# Side-chain replacements in an antibody Fv against PputGB1_4120

The target was the YcgL domain-containing protein PputGB1_4120 from Pseudomonas putida.

Target sequence (residues cited without a prefix): MKRICSIYKSPRKNEMYLYVLKADGLERVPEGLLPFFGTPMHAFDLVLSPERKLAREDITKVLENLDNQGYHLQMPPAEDEYIEHLPEELLRRNDPV

Starting Fv (H: for heavy and L: for light, each chain numbered sequentially): VH: QVQLVQSGAEVKKPGASVKVSCKAFGYTFTDNKIHWVRQAPGQGLEWVGWISPKSGNTNYAQKFQGRVTMTRDTSISTAYMELSRLRSDDTAVYYCARSARGSGSGLGFDYWGQGTMVTVSS VL: DIQMTQSPSSVSASVGDRVTIACRASQSVLMAVNWYQQRPGKAPQLLIYAADKLQSGVPSRFSGSGSGTDFTLTINSLQPEDFATYYCQQYFNYPVTFGGGTKLEIK

Predicted structure:
């Protein structure tokens, strides 16, 4: 089943996103999450369906979270702390997703 | 000055329903969610759920799903919580509380109603 | 559901004492913890929000600390009006859950 979703970026953490149902906006996001996330910055709207592929998230889990709780939090990827990988890691983390 | 005023105490028999009201004063009613929290005599605090006065959206604790209905009337700045199929263990003080509003995020429950005692006894 | 375990369940103290109340979450709630004071026969009142921020109008002898799973409410130099029950609450995820409470009594 297709869902119209709004995607919000965190002003505090690169590559951290909130997915919400567009019709609900941010109302179903727990109030205690928002100070950590920062004031959400709307990035874009997206139609999600079970056939959709997402770069860093499992579409099935995203849709399940949207159906059951009304939001999905995408955390930044685990950071590679090896020195020889750090410059590449920083470049990828600054790119918009 | 922000204030939440609740309806008076109720005595009910098992199997009945109760509807508690919570009238808001001193702020724009549609700006904040209203949460309902109950406290059985001598016990701690238990979250029942919330309603958004703006949208009418609700979120109920699983324990109350199917027995609780939260509604509101924005024309009189009043939220309602109705609990059906009452049992003796629903005897409690029921509070409404406003979630505080911060920079696009909710904060603690900064204003509470005075509480409504609901007693369920055979 | 996120369980909040509060300790001690009661504490006896004298005016002027320093009291510490602990609250532990069953999983990380980041900084999303509030503390409430409830005097007998009254509604709870917000003391601390976001783990360590003092609510307006609350005396500075109250403070909160912690992040993740372990949180502390501290009351410095207890006053007579501080004898009440204290609750922690997480609001990181639904359902909202409270600790079991800590009753602070006069010694």
């Amino acid at each position: 089943m297709k869902r119209i979703c709004s995607i919000y970026k965190s002003p505090r953490k690169n590559e951290m996103y909130l997915y919400v149902l567009k019709a609900d906006g941010l109302e179903r996001v727990p109030e205690g999450l928002l100070p950590f996330f920062g004031t959400p910055m709307h990035a874009f709207d997206l139609v999600l369906s079970p056939e959709r592929k997402l770069a860093r998230e499992d579409i099935t889990k995203v849709l399940e979270n949207l159906d059951n709780q009304g939001y999905h939090l995408q955390m930044p990827p685990a950071e590679d702390e090896y020195i020889e990988h750090l410059p590449e890691e920083l470049l990828r983390r600054n790119d918009p997703v | 000055q922000v204030q939440l005023v609740q309806s008076g105490a109720e005595v009910k028999k098992p199997g009945a329903s109760v509807k508690v009201s919570c009238k808001a004063f001193g702020y724009t009613f549609t700006d904040n969610k209203i949460h309902w929290v109950r406290q059985a005599p001598g016990q701690g605090l238990e979250w029942v759920g919330w309603i958004s006065p703006k949208s009418g959206n609700t979120n109920y604790a699983q324990k109350f799903q199917g027995r609780v209905t939260m509604t509101r009337d924005t024309s009189i700045s009043t939220a309602y919580m109705e609990l059906s199929r009452l049992r003796s263990d629903d005897t409690a003080v029921y509070y409404c509380a406003r979630s505080a509003r911060g920079s696009g995020s909710g904060l603690g429950f900064d204003y509470w109603g005075q509480g409504t005692m609901v007693t369920v006894s055979s | 559901d996120i369980q909040m375990t509060q300790s001690p369940s009661s504490v006896s103290a004298s005016v002027g004492d320093r009291v510490t109340i602990a609250c532990r979450a069953s999983q990380s709630v980041l900084m999303a913890v509030n503390w409430y004071q409830q005097r007998p026969g009254k509604a709870p009142q917000l003391l601390i929000y976001a783990a360590d921020k003092l609510q307006s109008g609350v005396p500075s002898r109250f403070s909160g600390s912690g992040s993740g799973t372990d949180f502390t409410l501290t009351i410095n130099s207890l006053q007579p009006e501080d004898f009440a029950t204290y609750y922690c609450q997480q609001y990181f995820n639904y359902p909202v859950t409270f600790g079991g409470g800590t009753k602070l009594e006069i010694k």

All structures and effects on binding were computed predictions, and none was measured.

## Step 1: H:Lys33Leu/H:Ser105Met

Under H:Lys33Leu/H:Ser105Met, the predicted affinity of the starting design did not move. In CDR-H1, H:Lys33 had hydrogen-bonded to the Glu27 backbone, whereas leucine only grazed Glu27 and Glu31. In CDR-H3, methionine exchanged serine's contact with Leu34 for Pro35. H:Arg101 reached the Leu26 and Glu27 backbones in the shifted pose, perhaps compensating. Neither replacement was kept.

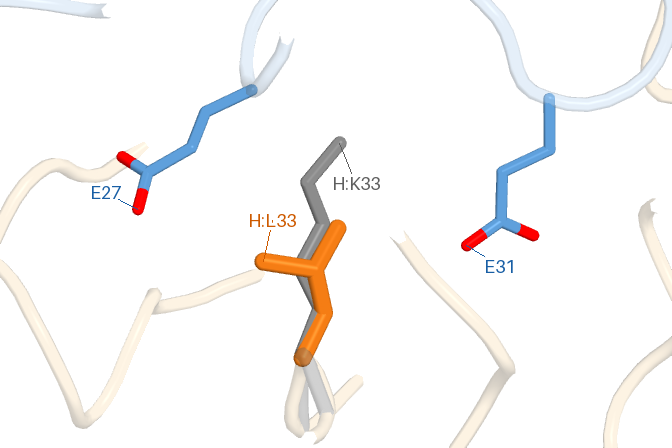
H:Lys33Leu beside Glu27 and Glu31, with the old binder overlaid on the new pose (old side chain gray, new orange, target blue). In every panel, a dashed line is a polar contact in that particular model; some don't hold up in repeat predictions, and the text doesn't count them.

## Step 2: H:Lys33Leu

H:Lys33Leu alone rendered the binder neither more nor less potent in predicted binding and was dropped. Leucine lost the Glu27 contacts, but the pose shifted and H:Arg101 formed a salt bridge with Glu31. Another positive side chain may thus have covered for lysine at this acidic loop.

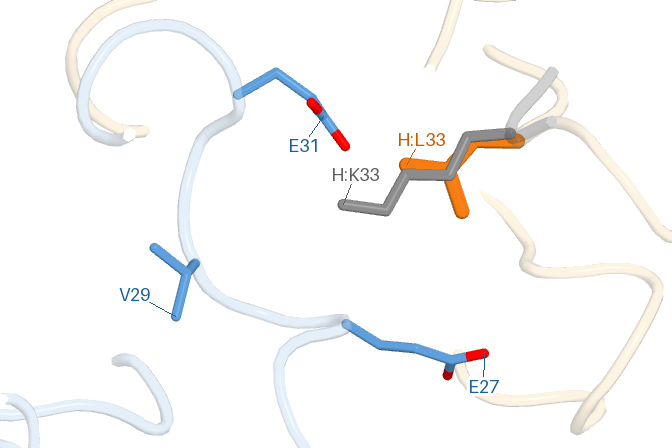
H:Lys33Leu with Glu27, Val29 and Glu31.

## Step 3: L:Tyr91His/L:Tyr94Phe

Within CDR-L3, the L:Tyr91His/L:Tyr94Phe change did not alter predicted affinity. Histidine preserved the backbone bond to Gly32 and added hydrogen bonds to Glu31, while phenylalanine touched Val29 as well as Pro30. Elsewhere, H:Asn57 lost its bond to Asp24. The pair was set aside.

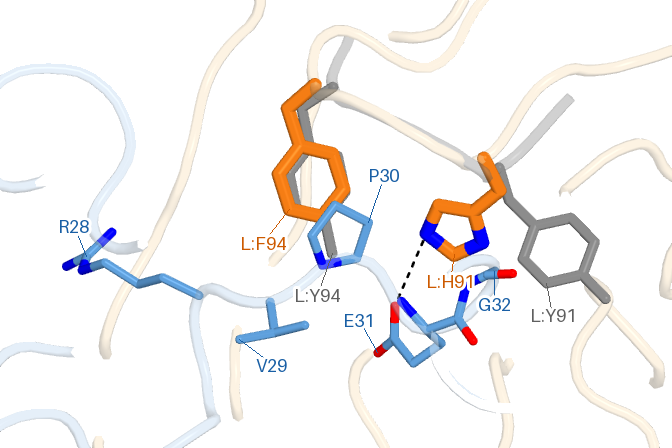
L:Tyr91His/L:Tyr94Phe along the target loop from Arg28 to Gly32.

## Step 4: L:Tyr91Arg

Under L:Tyr91Arg, predicted affinity probably moved downward, so tyrosine stayed. Arginine kept the backbone bond to Gly32 and formed a salt bridge with Glu31, but no longer packed against Gly32. A flat ring may suit the exposed backbone of a glycine better than a flexible, charged chain does.

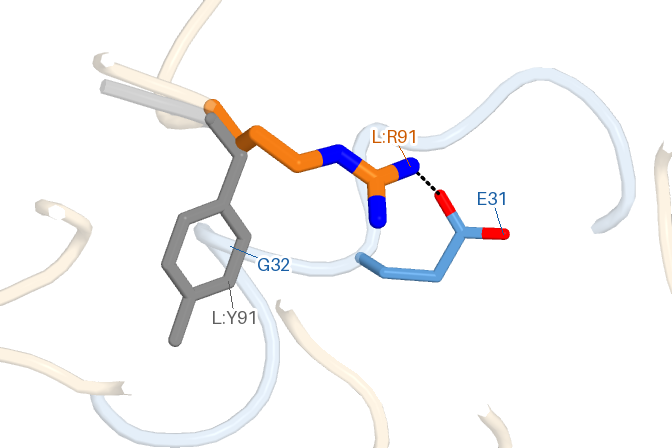
L:Tyr91Arg with Glu31 and Gly32.

## Step 5: H:Lys33Asn

H:Lys33Asn rendered the binder far less potent in predicted binding and was discarded. Lysine had held Glu27, but the asparagine variant could not be placed reliably on the target. Since leucine had been tolerated, lost charge alone did not explain the drop.

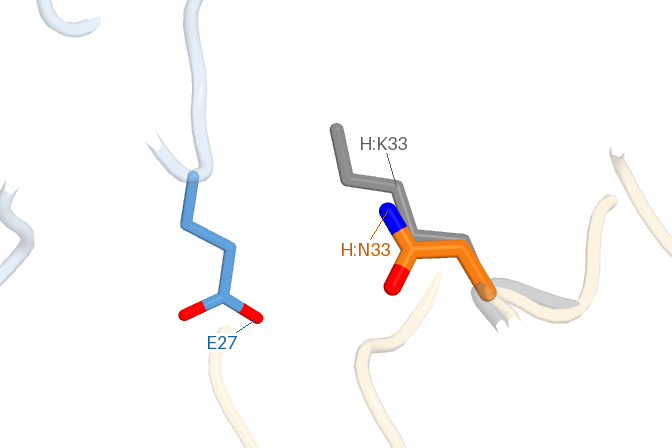
H:Lys33Asn near Glu27, with the old binder overlaid on the new pose.

## Step 6: H:Gly106His

Within CDR-H3, the H:Gly106His change left modelled affinity about the same. Glycine had brushed Glu31, and histidine rested against Pro35 in a target helix. As in step 1, reaching Pro35 came with no benefit, and glycine remained.

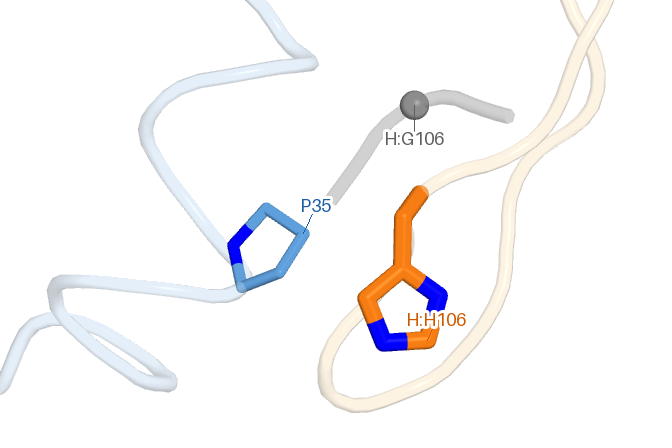
H:Gly106His near Pro35, with the old binder overlaid on the new pose.

## Step 7: H:His35Arg

Under H:His35Arg, computed affinity moved downward, and histidine was retained. This CDR-H1 residue had only lightly touched Glu31. Arginine might seem a natural partner for glutamate, but the variant had no dependable pose, so contacts could not explain the loss.

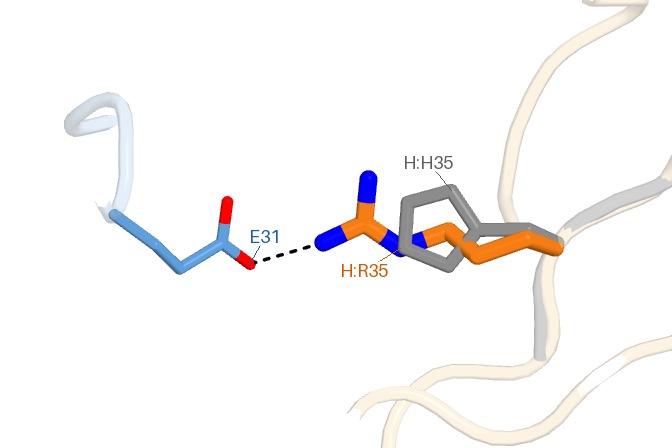
H:His35Arg near Glu31, with the old binder overlaid on the new pose.

## Step 8: H:Gly104Leu

H:Gly104Leu rendered predicted binding neither stronger nor weaker and was not kept. Where the CDR-H3 glycine had skimmed Leu34, leucine packed against Leu34, Gly38 and Thr39. The accompanying shift cost contacts with Arg28, Gly32 and Phe36, which may have cancelled the gains.

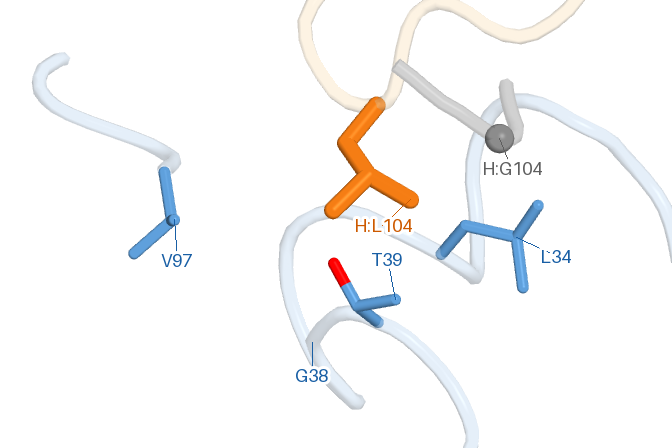
H:Gly104Leu with Leu34, Gly38, Thr39 and Val97, with the old binder overlaid on the new pose.

## Step 9: L:Asn93Phe

Within CDR-L3, the L:Asn93Phe change did not alter expected affinity. Asparagine's hydrogen bond to Tyr71 disappeared, and phenylalanine found no lasting partner. Either that bond mattered little or new contacts, including a salt bridge from H:Arg101 to Glu27, offset it. The replacement was dropped.

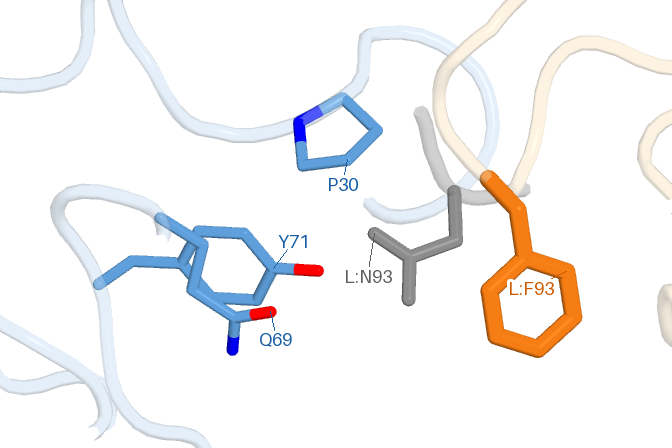
L:Asn93Phe with Pro30, Gln69 and Tyr71.

## Step 10: L:Leu30Phe/L:Asn93Gln

Under L:Leu30Phe/L:Asn93Gln, predicted affinity moved upward, making this the best design so far. In CDR-L1, phenylalanine lay against Phe36 as leucine had, and L:Phe92 joined it in the shifted pose. Glutamine gave up the Tyr71 bond and only grazed Pro30. The cluster of aromatic rings was a plausible source of the gain, but neither replacement was tested alone.

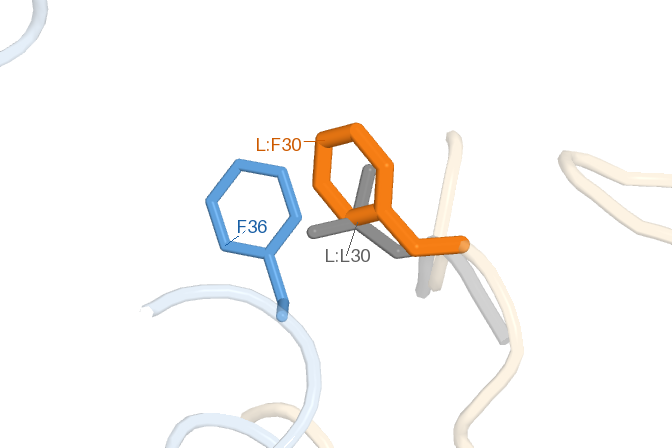
L:Leu30Phe beside Phe36.

## Step 11: H:Lys33Arg

H:Lys33Arg rendered the binder more potent in predicted binding and was carried forward. In the best design so far, lysine had bonded to the Glu27 backbone and formed a salt bridge with Glu31. Arginine did both and also bonded to the Val29 backbone, while H:His35 gained a hydrogen bond to Glu31. The broad guanidinium group, with its several hydrogen-bond donors, probably held more of the loop at once.

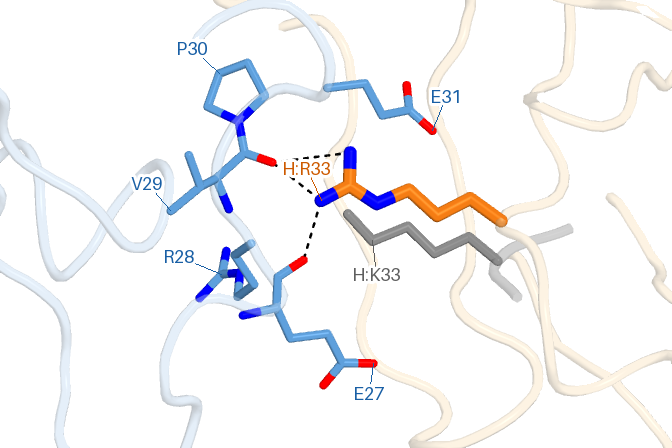
H:Lys33Arg along the target loop from Glu27 to Glu31.

## Step 12: L:Gln93Trp

Within the binder, the L:Gln93Trp change did not alter computed affinity, so glutamine stayed. It had scarcely touched Pro30 and Tyr71, whereas tryptophan leaned on Leu73 in a target strand. Together with step 9, this suggested that an aromatic ring here added little.

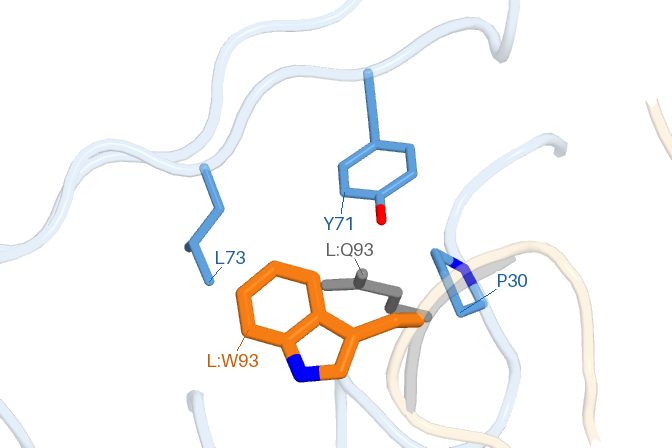
L:Gln93Trp with Pro30, Tyr71 and Leu73.

## Step 13: H:Ser99Gly

Under H:Ser99Gly, predicted affinity held steady. Glu31 lost its hydrogen bonds from both this CDR-H3 serine and H:His35, but gained a salt bridge with H:Arg101, which may have made up the difference. Serine was retained.

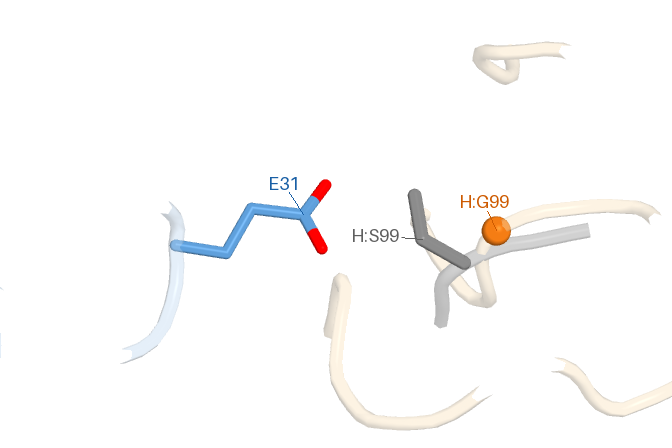
H:Ser99Gly beside Glu31.

## Step 14: H:Trp50Leu

H:Trp50Leu rendered modelled binding neither tighter nor looser and was not adopted. The CDR-H2 tryptophan had lain against Arg28, while leucine made no persistent contact. That packing seemed replaceable, perhaps by the contacts gained elsewhere with Glu27, Glu31 and Tyr71.

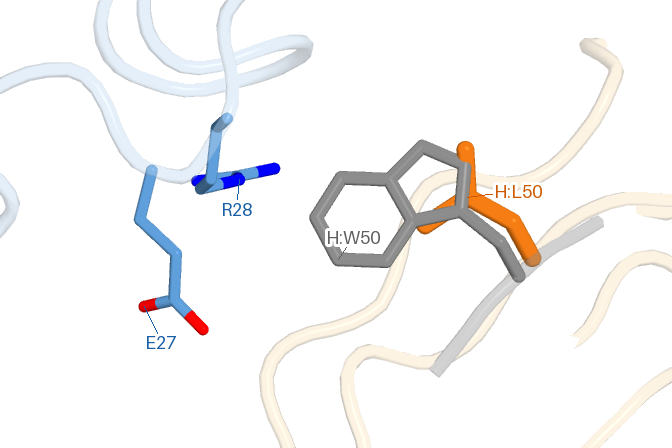
H:Trp50Leu with Glu27 and Arg28.

## Step 15: L:Phe30Glu

Within CDR-L1, the L:Phe30Glu change greatly decreased predicted affinity and was rejected. Glutamate still lay against Phe36, so the chemistry of the contact likely mattered more than its presence. A carboxylate is costly to strip of water beside a nonpolar ring, a penalty that neither leucine nor phenylalanine pays.

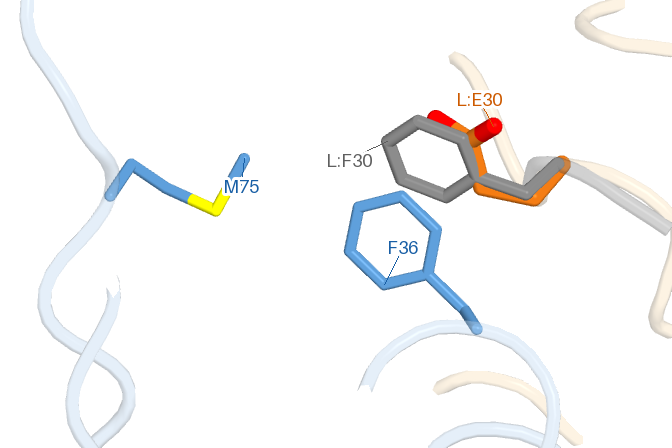
L:Phe30Glu with Phe36 and Met75.

## Step 16: L:Val96Tyr

Under L:Val96Tyr, predicted affinity moved sharply upward, and the variant became the best design so far. The CDR-L3 valine had made no stable contact. Tyrosine packed against Pro30 and Glu31 and hydrogen-bonded to both the backbone and side chain of Glu31. It apparently filled unused space and supplied a polar partner without costing other contacts.

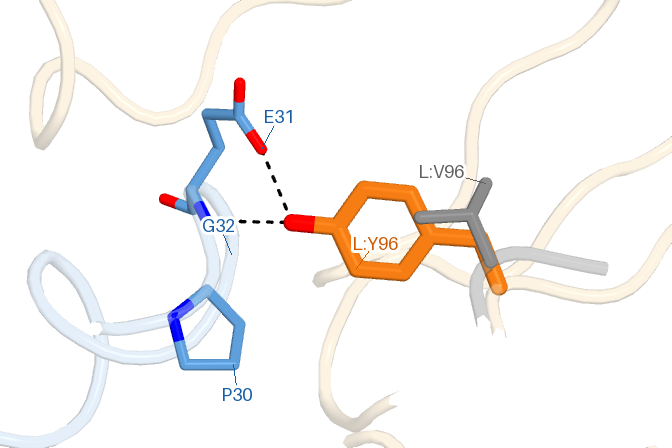
L:Val96Tyr with Pro30, Glu31 and Gly32.

## Step 17: H:Asn57Leu

H:Asn57Leu rendered the binder neither more nor less potent in predicted binding. In CDR-H2, asparagine's hydrogen bond to Glu27 gave way to packing against Asp24 and Glu27, seemingly an even trade. Asparagine stayed.

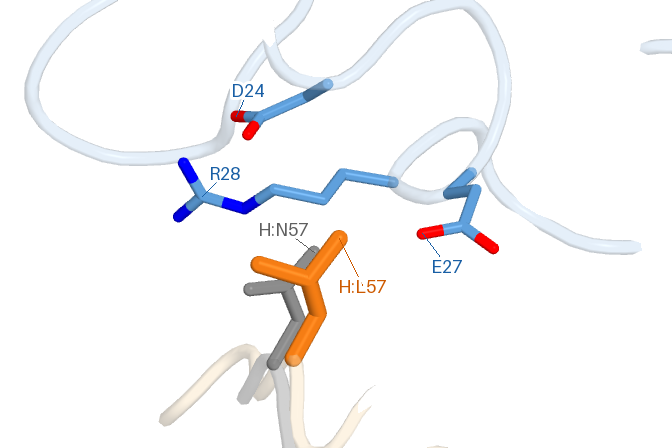
H:Asn57Leu with Asp24, Glu27 and Arg28.

## The resulting design and the target's preferences

The best design overall came from step 16: VH: QVQLVQSGAEVKKPGASVKVSCKAFGYTFTDNRIHWVRQAPGQGLEWVGWISPKSGNTNYAQKFQGRVTMTRDTSISTAYMELSRLRSDDTAVYYCARSARGSGSGLGFDYWGQGTMVTVSS VL: DIQMTQSPSSVSASVGDRVTIACRASQSVFMAVNWYQQRPGKAPQLLIYAADKLQSGVPSRFSGSGSGTDFTLTINSLQPEDFATYYCQQYFQYPYTFGGGTKLEIK

It carried H:Lys33Arg/L:Leu30Phe/L:Asn93Gln/L:Val96Tyr and was predicted to bind far better than the start, with a confidently modelled interface.

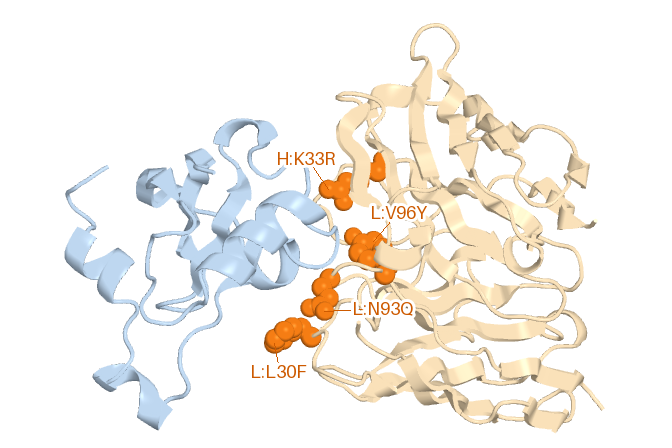
The final complex, with the target pale blue, the binder pale orange and side chains that differ from the start as orange spheres.

The predictions favored a close grip on the target loop from Glu27 to Gly32. This called for a positive side chain with several donors at H:33, best supplied by arginine, and a ring able to hydrogen-bond at L:96, supplied by tyrosine. Both converged on Glu31, supported by H:His35 and H:Ser99, and a ring at L:91 probably suited Gly32. At Phe36, the predictions favored nonpolar partners, with L:Phe30 alongside L:Phe92.

They argued against glutamate at L:30, asparagine at H:33, and arginine at H:35 and probably L:91, so adding positive charge near Glu31 was not enough in itself. Extra bulk at H:104 to H:106 or an aromatic ring at L:93 brought no predicted gain, even where it made new contacts.